# Mutating a minibinder against a winged helix-turn-helix transcriptional regulator

Target sequence: MISLIGFPLPNPSMIVDGYCNMRVVAVKELPVIRERGVCCELPRVNGDWAEIRAALLKALADPTRLTMVASLWKAAAPICICDFTAGLGLTQPTISHHMAKLKEAGVVQSEKRGIWVYYRLRDKLPTETRKLLSQLID

Starting minibinder: GFEEMLEGQGFSPEFKQQMREMRQAMIDLAREFKRDVREKGLSREQQRFYRRQMKRMARDFNQFMEEERERVMRQQ

Folding the sequences together gives this model.
């Protein structure tokens, strides 16, 4: 033991057991004096945090759906289903299928306006969703 | 006005209601455009897109009504 020969004995809080022990910095050469298996807790995240964000990412992880969302974002206006079919070369059922996935993820909403079906970005998108879309599209 | 014109054509109640919904949708889109120009500062391209949508709605509205007017006249 180094402290027995003139080197100060480190206190237990200076023992490095990786990132988990934030009180022990830069002292990785010190001996371990506590029982094996003690680990730091992971940082606490909201219980739904990952599930909500993963669902959003899954909805956007498709070139067609990302293009549709980007179109709505750039237009800053509702877009008729007919514009999507013409612009993307897809059938109305295919457009509706993709839009349903985006609606389930809370990204878009649909409106029937007389004979017209329109899509728009959902009103009052969560701030984190808006930030993500801005990074992906702008 | 619009209601008087609509009532004098022999249209079904269902068709008249559909025309009212389409007219309201056109009014609502125009209001959204004015609001967005004022509050969001839309680019020229975004404004052109809104105007194109409004022009399409007006064209569809007129065509839809004219087609039904002709259908009703053929049945009289």
């Amino acid at each position: 033991m180094i402290s027995l020969i003139g080197f100060p004995l480190p206190n237990p809080s200076m023992i490095v057991d990786g990132y988990c022990n934030m009180r022990v910095v830069a002292v990785k050469e010190l001996p371990v004096i506590r029982e094996r298996g003690v680990c730091c807790e992971l940082p606490r995240v909201n219980g739904d945090w990952a599930e909500i964000r993963a669902a959003l990412l899954k909805a956007l992880a498709d070139p067609t759906r990302l293009t549709m969302v980007a179109s709505l974002w750039k237009a800053a206006a509702p877009i008729c289903i007919c514009d999507f079919t013409a612009g993307l070369g897809l059938t109305q059922p295919t457009i509706s299928h993709h839009m349903a996935k985006l609606k389930e993820a809370g990204v878009v909403q649909s409106e029937k306006r007389g004979i017209w079906v329109y899509y728009r970005l959902r009103d009052k998108l969560p701030t984190e969703t808006r930030k993500l879309l801005s990074q992906l599209i702008d | 006005g619009f209601e008087e014109m609509l009532e004098g054509q022999g249209f079904s109640p269902e068709f008249k209601q559909q025309m009212r919904e389409m007219r309201q949708a056109m009014i609502d889109l125009a209001r959204e455009f004015k609001r967005d120009v004022r509050e969001k500062g839309l680019s020229r391209e975004q404004q052109r897109f809104y105007r194109r949508q409004m022009k399409r709605m007006a064209r569809d509205f007129n065509q839809f009504m004219e087609e039904e007017r002709e259908r009703v006249m053929r049945q009289q």

All structures and outcomes here come from computer prediction, not from measurement.

## The face over the target's W116 and P78

Problem: Up, down or flat: predicted binding after Q53R + M57Q, compared with the starting design?

Solution: Down, by a lot. On binder helix 3, Q53 hydrogen-bonds to the backbone of target P78, and M57 rests against target W116. With a long cation at one position and a polar amide at the other, the variant has no reliable placement on the target. Either mutation could be responsible.

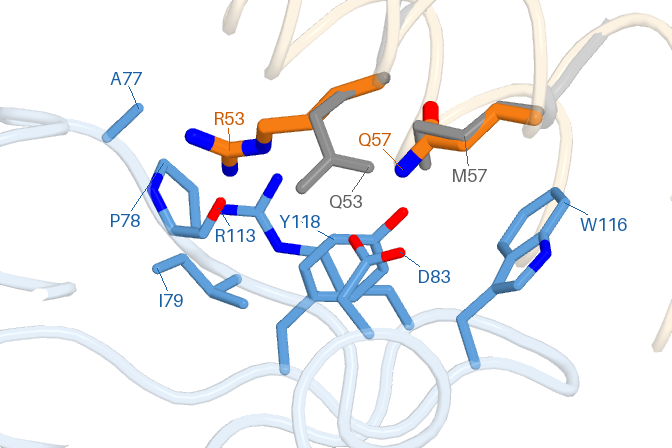
Q53R + M57Q laid onto the starting pose near target P78 and W116, with old side chains gray, new ones orange and target residues blue. In every panel, a dashed line is a polar contact in that particular model; the text counts only contacts that most of the models share.

Problem: Is M22L + M26K predicted to improve binding, or is it a liability?

Solution: It's a serious liability. Both methionines, on binder helix 2, lie against target W116, and M22 also covers G114 and I115. The variant cannot be positioned with confidence. Putting a charge beside tryptophan may be costly, as may leucine's branched shape, but their effects cannot be separated here.

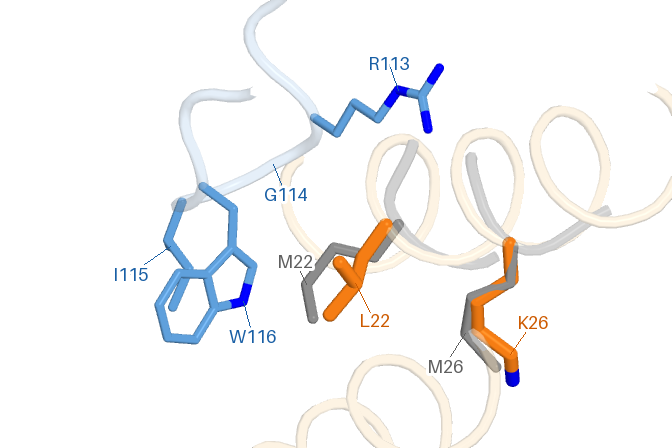
M22L + M26K beside target G114, I115 and W116.

Problem: Suppose only variants with better predicted binding are worth making. Does L29M qualify?

Solution: It qualifies, and becomes the current lead. On helix 2, leucine contacts target P78, whereas methionine reaches both P78 and Y118. A longer, flexible, nonpolar chain probably spans the two rings better. Binder Q46 also gains contact with target A75, although binder R35 comes near the similarly charged target R120.

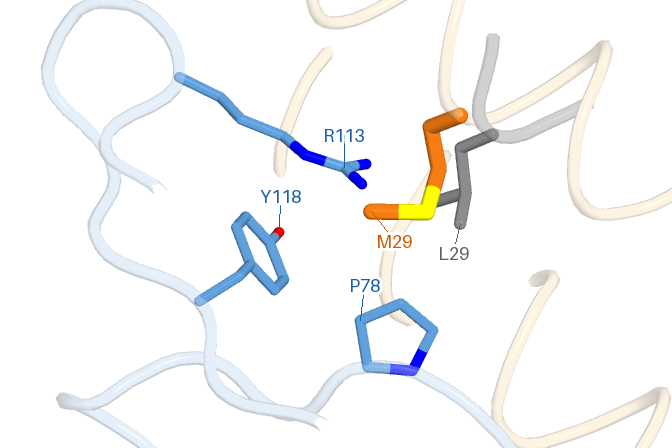
L29M with target P78, R113 and Y118.

## The rim and the middle of helix 3

Problem: Does E21M + K40R do anything to predicted binding?

Solution: Yes, it weakens it greatly. Both sites are on helix 2. Position 21 only grazes target G114, before and after. K40 lies near the positive target R120, while R40 brushes target A76, and binder Q46 shifts from target A75 to A76. These small changes do not explain so large a loss.

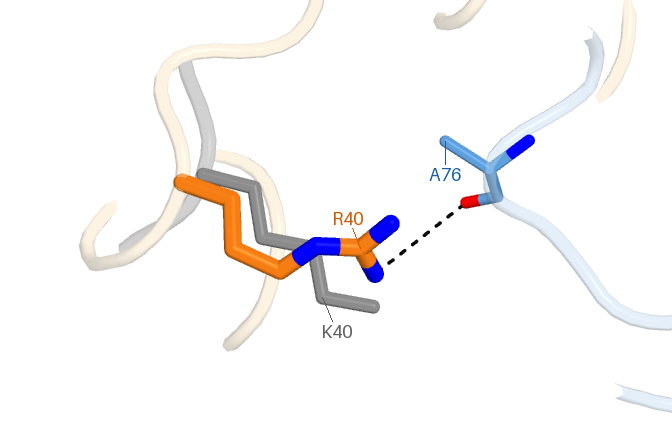
K40R next to target A76.

Problem: Does Q53E send predicted binding up, down or nowhere?

Solution: Far down. Glutamine's amide can donate a hydrogen bond to the backbone of target P78, which a carboxylate cannot do. E53 instead lies against target Y118 and hydrogen-bonds to it, bringing its negative charge close to target D83. The lost backbone bond and the repulsion probably outweigh the new contact.

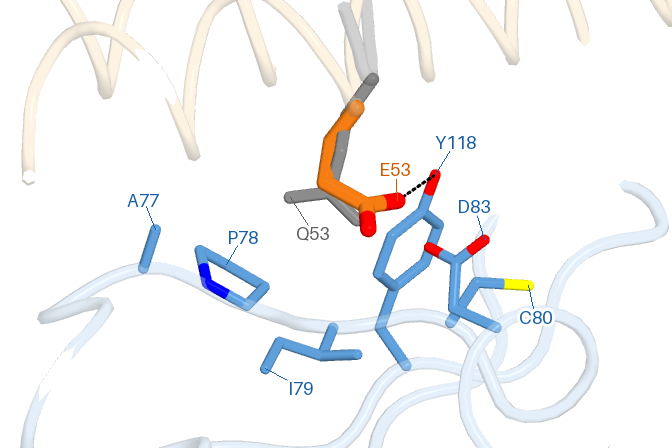
Q53E among target P78, D83 and Y118.

Problem: In the prediction, is M57F an improvement or a liability?

Solution: A major liability. In the current lead, M57 fits against both W116 and Y118 of the target, and with phenylalanine no dependable complex emerges. A rigid ring may not fit where methionine can bend. Together with the earlier variant containing M57Q, this suggests a need for a flexible, nonpolar chain.

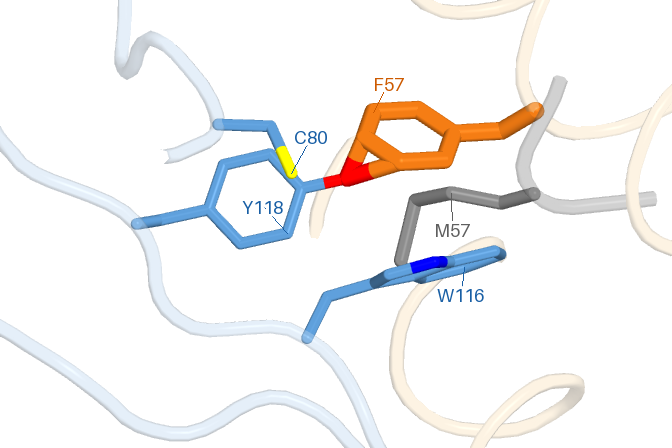
M57F beside target C80, W116 and Y118.

Problem: If a gain in predicted binding is the requirement, does D36E pass?

Solution: It doesn't; predicted binding falls steeply. D36, on helix 2, hardly reaches target A76. Glutamate keeps the charge and adds just one methylene, yet the variant's position on the target becomes uncertain. The contacts offer no explanation.

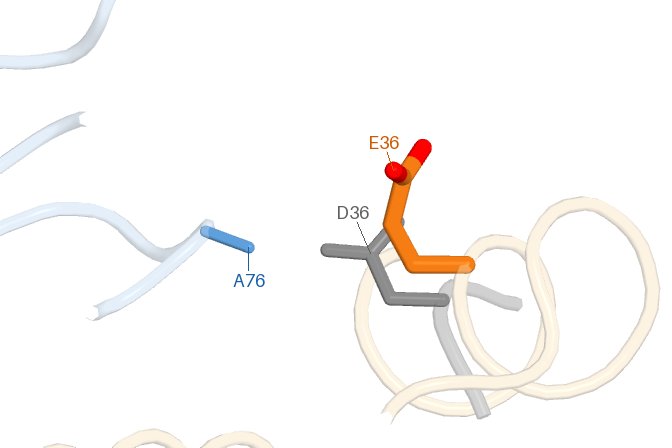
D36E near target A76.

## Around the target's I115

Problem: Is Q18L + F64Q expected to affect binding at all?

Solution: Yes, it strengthens predicted binding, and both mutations join L29M in the current lead. On helix 2, Q18 contacts target I115, while L18 covers G114 as well. On helix 3, F64 only skims I115, whereas Q64 settles against it. Leucine plausibly suits this nonpolar turn, and glutamine may fit alongside it more easily than a ring does. Neither mutation can be credited alone.

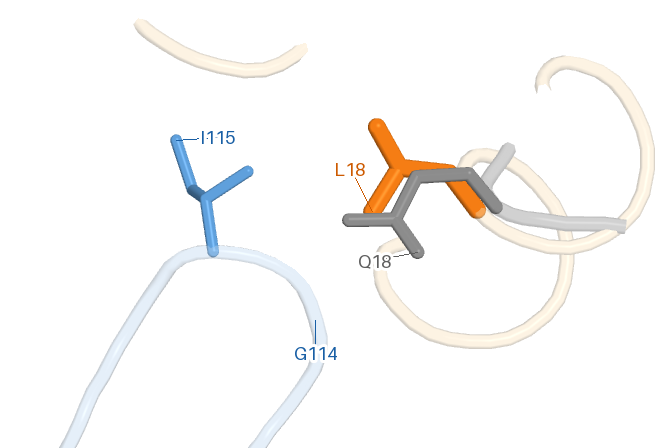
Q18L at target G114 and I115.

Problem: Predicted binding after D60F: up, down or flat?

Solution: Sharply down. D60, on helix 3, touches target I115 and W116 and hydrogen-bonds to the tryptophan. The variant yields no trustworthy binding arrangement. Phenylalanine cannot replace that bond and needs much more room, so nonpolar neighbors alone are probably a poor guide to what belongs here.

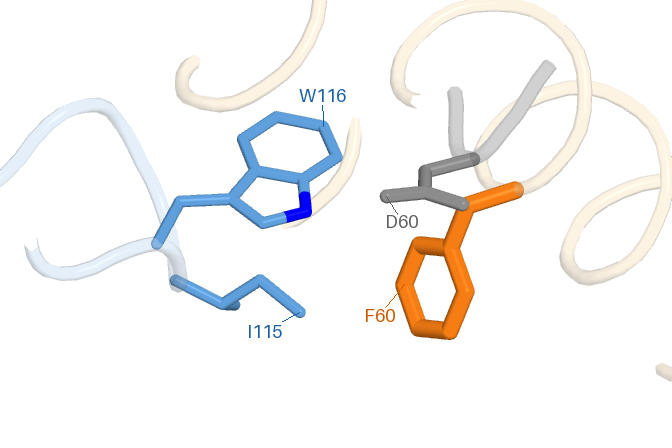
D60F against target I115 and W116.

## The target's A76–P78 loop and G114–W116 turn

Problem: Does M29Q help modelled binding, or hurt it?

Solution: It hurts badly. M29 sits against target P78 and Y118, but Q29 makes only glancing contact with them. Binder F49 also loses target A77, and a new hydrogen bond from binder Q53 to target D83 does not compensate. Leucine, methionine and glutamine together suggest that position 29 needs both reach and nonpolar character.

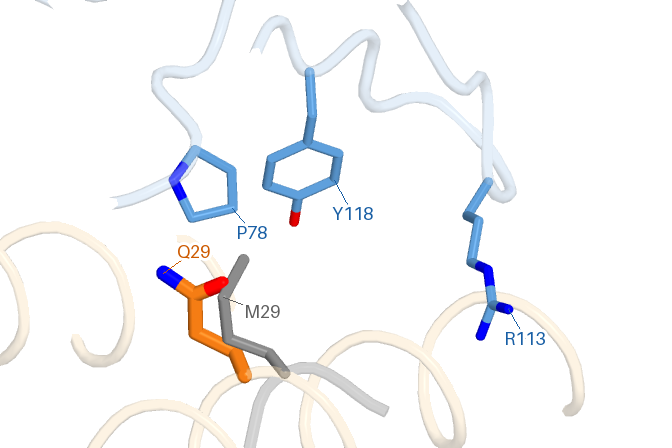
M29Q with target P78, R113 and Y118.

Problem: On a budget that covers only predicted improvements, does Y50F make the cut?

Solution: It doesn't; predicted binding drops heavily. Y50, on helix 3, rests on target A77 and P78, while F50 keeps no consistent contact. Binder M29, Q46 and F49 also lose their packing against target P78, A75 and A77, respectively. The hydroxyl seems to help seat this region, although no hydrogen bond from it to the target appears in the model.

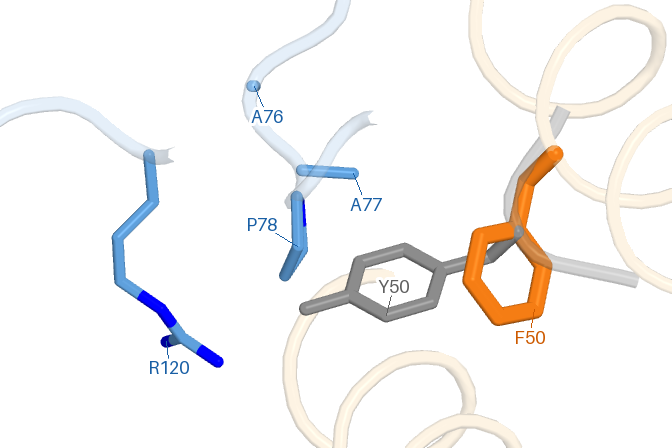
Y50F beside target A76, A77 and P78.

Problem: Does M22F make any difference to computed binding?

Solution: Yes, it weakens it, though not drastically. M22 contacts target I115 and W116, whereas F22 touches only G114. Binder A25 and M26 lose W116 and binder L18 loses G114, while binder M29 picks up target R113. The ring appears to disturb the fit of helix 2 around the tryptophan. As the earlier variant containing M22L also hints, being hydrophobic may not be enough here.

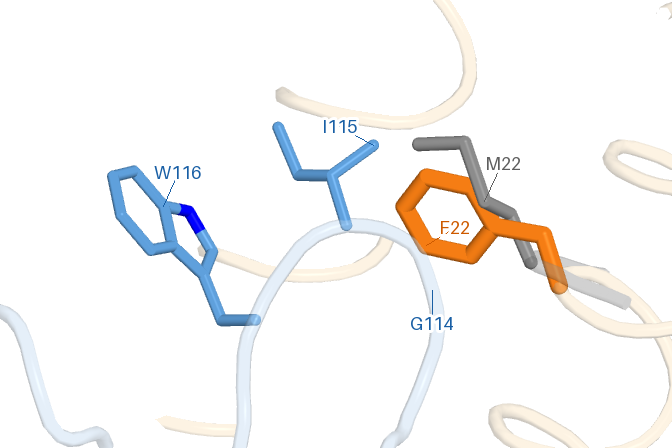
M22F at target G114, I115 and W116.

Problem: Which way does L42A move predicted binding: up, down or neither?

Solution: Down, and substantially. L42, in the binder loop between helices 2 and 3, just brushes target A76, and alanine loses that touch. On helix 3, Q46, F49 and Y50 lose packing against target A75, A77 and P78, respectively. Leucine may therefore matter mainly by supporting the start of that helix.

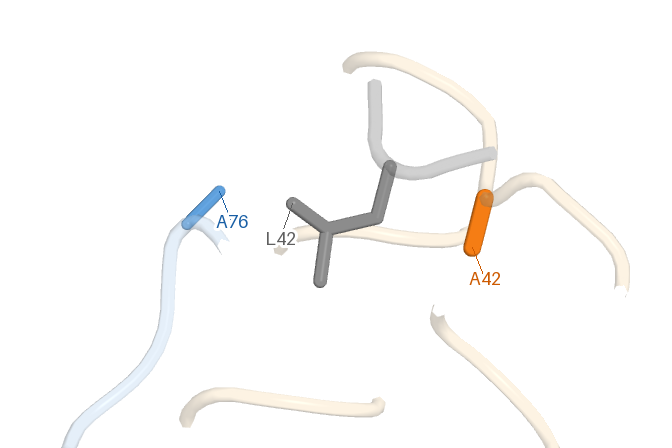
L42A near target A76.

## Helix 2 along the target's R113–I115

Problem: Is A25E a predicted asset or a liability?

Solution: A severe liability. Binder A25 nestles against target R113 and W116. Glutamate might seem a natural partner for the arginine, but the variant finds no convincing position on the target. Where a methyl group already makes contact, there is probably too little room for a long, charged side chain.

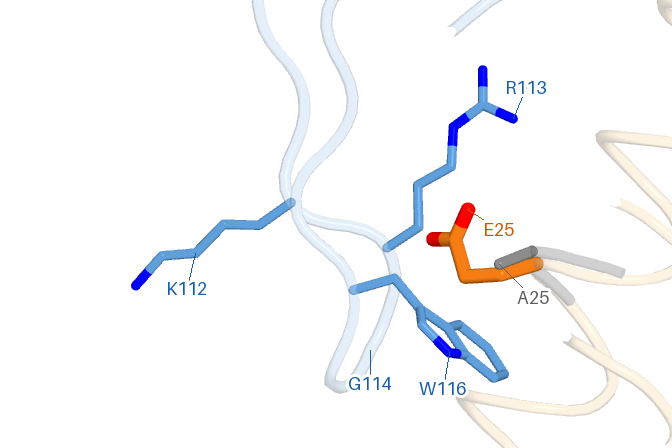
A25E beside target R113, G114 and W116.

Problem: Would L18E + L42M earn a place among variants predicted to bind better?

Solution: It wouldn't; predicted binding is much poorer. Binder L18 covers target G114 and I115, and binder L42 lightly touches target A76. After both mutations, the model cannot settle on a complex. A charge on the nonpolar turn is a plausible cause, but L42A shows that the loop position is also sensitive, so blame cannot be assigned.

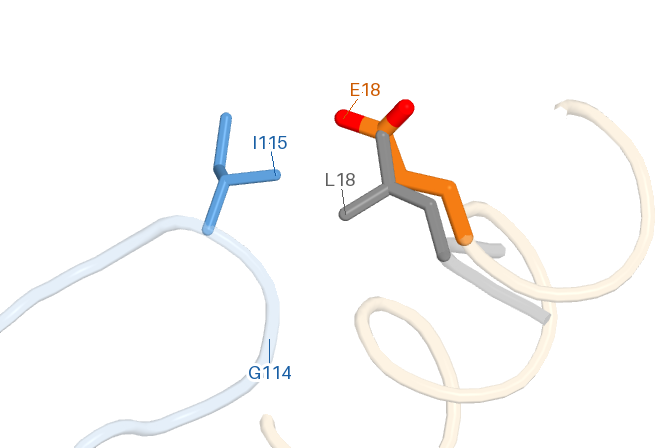
L18E at target G114 and I115.

Problem: Does Q24D change predicted binding at all?

Solution: Yes, it strengthens it, and the mutation is carried into the current lead. Q24 has no lasting contact with the target, while D24 just reaches target R113. Binder E21 also gains a hydrogen bond to the backbone of target G114. The added negative charge may draw this stretch of helix toward the arginine, though D24 itself forms no salt bridge in the model.

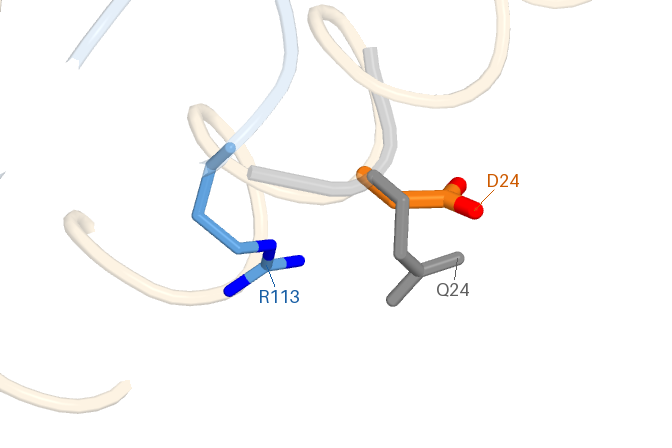
Q24D near target R113.

Problem: Up, down or flat: what is the prediction for E21V?

Solution: Down, by a wide margin. Binder E21 now lies along target R113 and G114 and hydrogen-bonds to the G114 backbone. Valine scarcely reaches either residue, and binder D60 loses contact with target I115. Short, branched valine cannot make that side-chain bond and is less suited to a helix. The earlier variant containing E21M also lacks the acid, so charge may matter too.

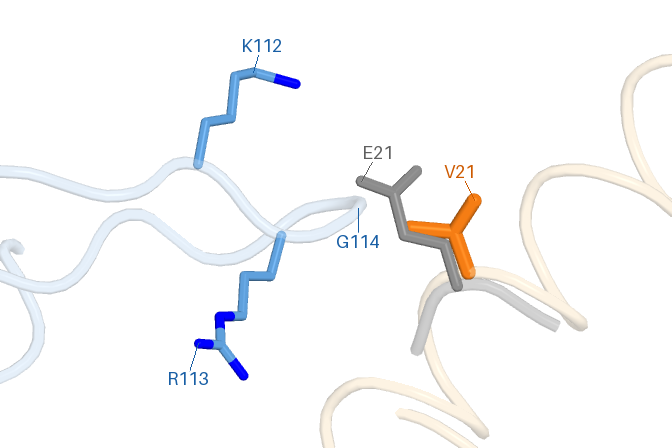
E21V beside target K112, R113 and G114.

## The whole interface

The best design overall carries Q18L + Q24D + L29M + F64Q. It is predicted to bind far better than the starting design, and its interface is modelled with confidence.

Final sequence: GFEEMLEGQGFSPEFKQLMREMRDAMIDMAREFKRDVREKGLSREQQRFYRRQMKRMARDFNQQMEEERERVMRQQ

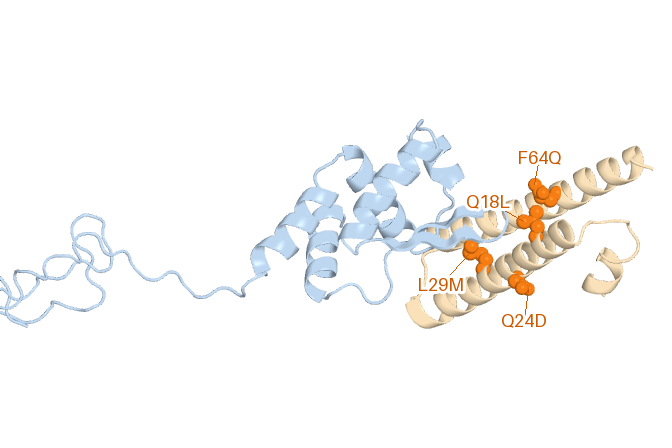
The final complex, with the target pale blue, the binder pale orange and side chains that differ from the start shown as orange spheres.

## What the target wants from a binder

The predictions favor flexible, nonpolar side chains around the target's W116, Y118 and P78, supplied by binder M22, M26, M29 and M57. Binder position 25 appears to need something as small as alanine, while D60 adds a hydrogen bond to W116. At the target's I115, binder L18 and Q64 are favored as a pair.

Along the target's K74–I79 stretch, the modelled interface rests on binder F49 and Y50, with backbone hydrogen bonds from Q46 and Q53. Tyrosine is preferred over phenylalanine at binder position 50, and L42 seems to provide support from the loop.

Around the edges, the predictions favor complementary charge. Binder E21, D24 and D28 lie near target R113, with D28 forming a salt bridge. Binder E32 pairs with target R120, and binder R56 with target D83.

The predictions argue against phenylalanine at binder positions 22, 57 and 60, a polar residue at 29, glutamate at 25 or 53, and valine at 21. Even conservative mutations at the rim, such as D36E, can carry a large predicted cost.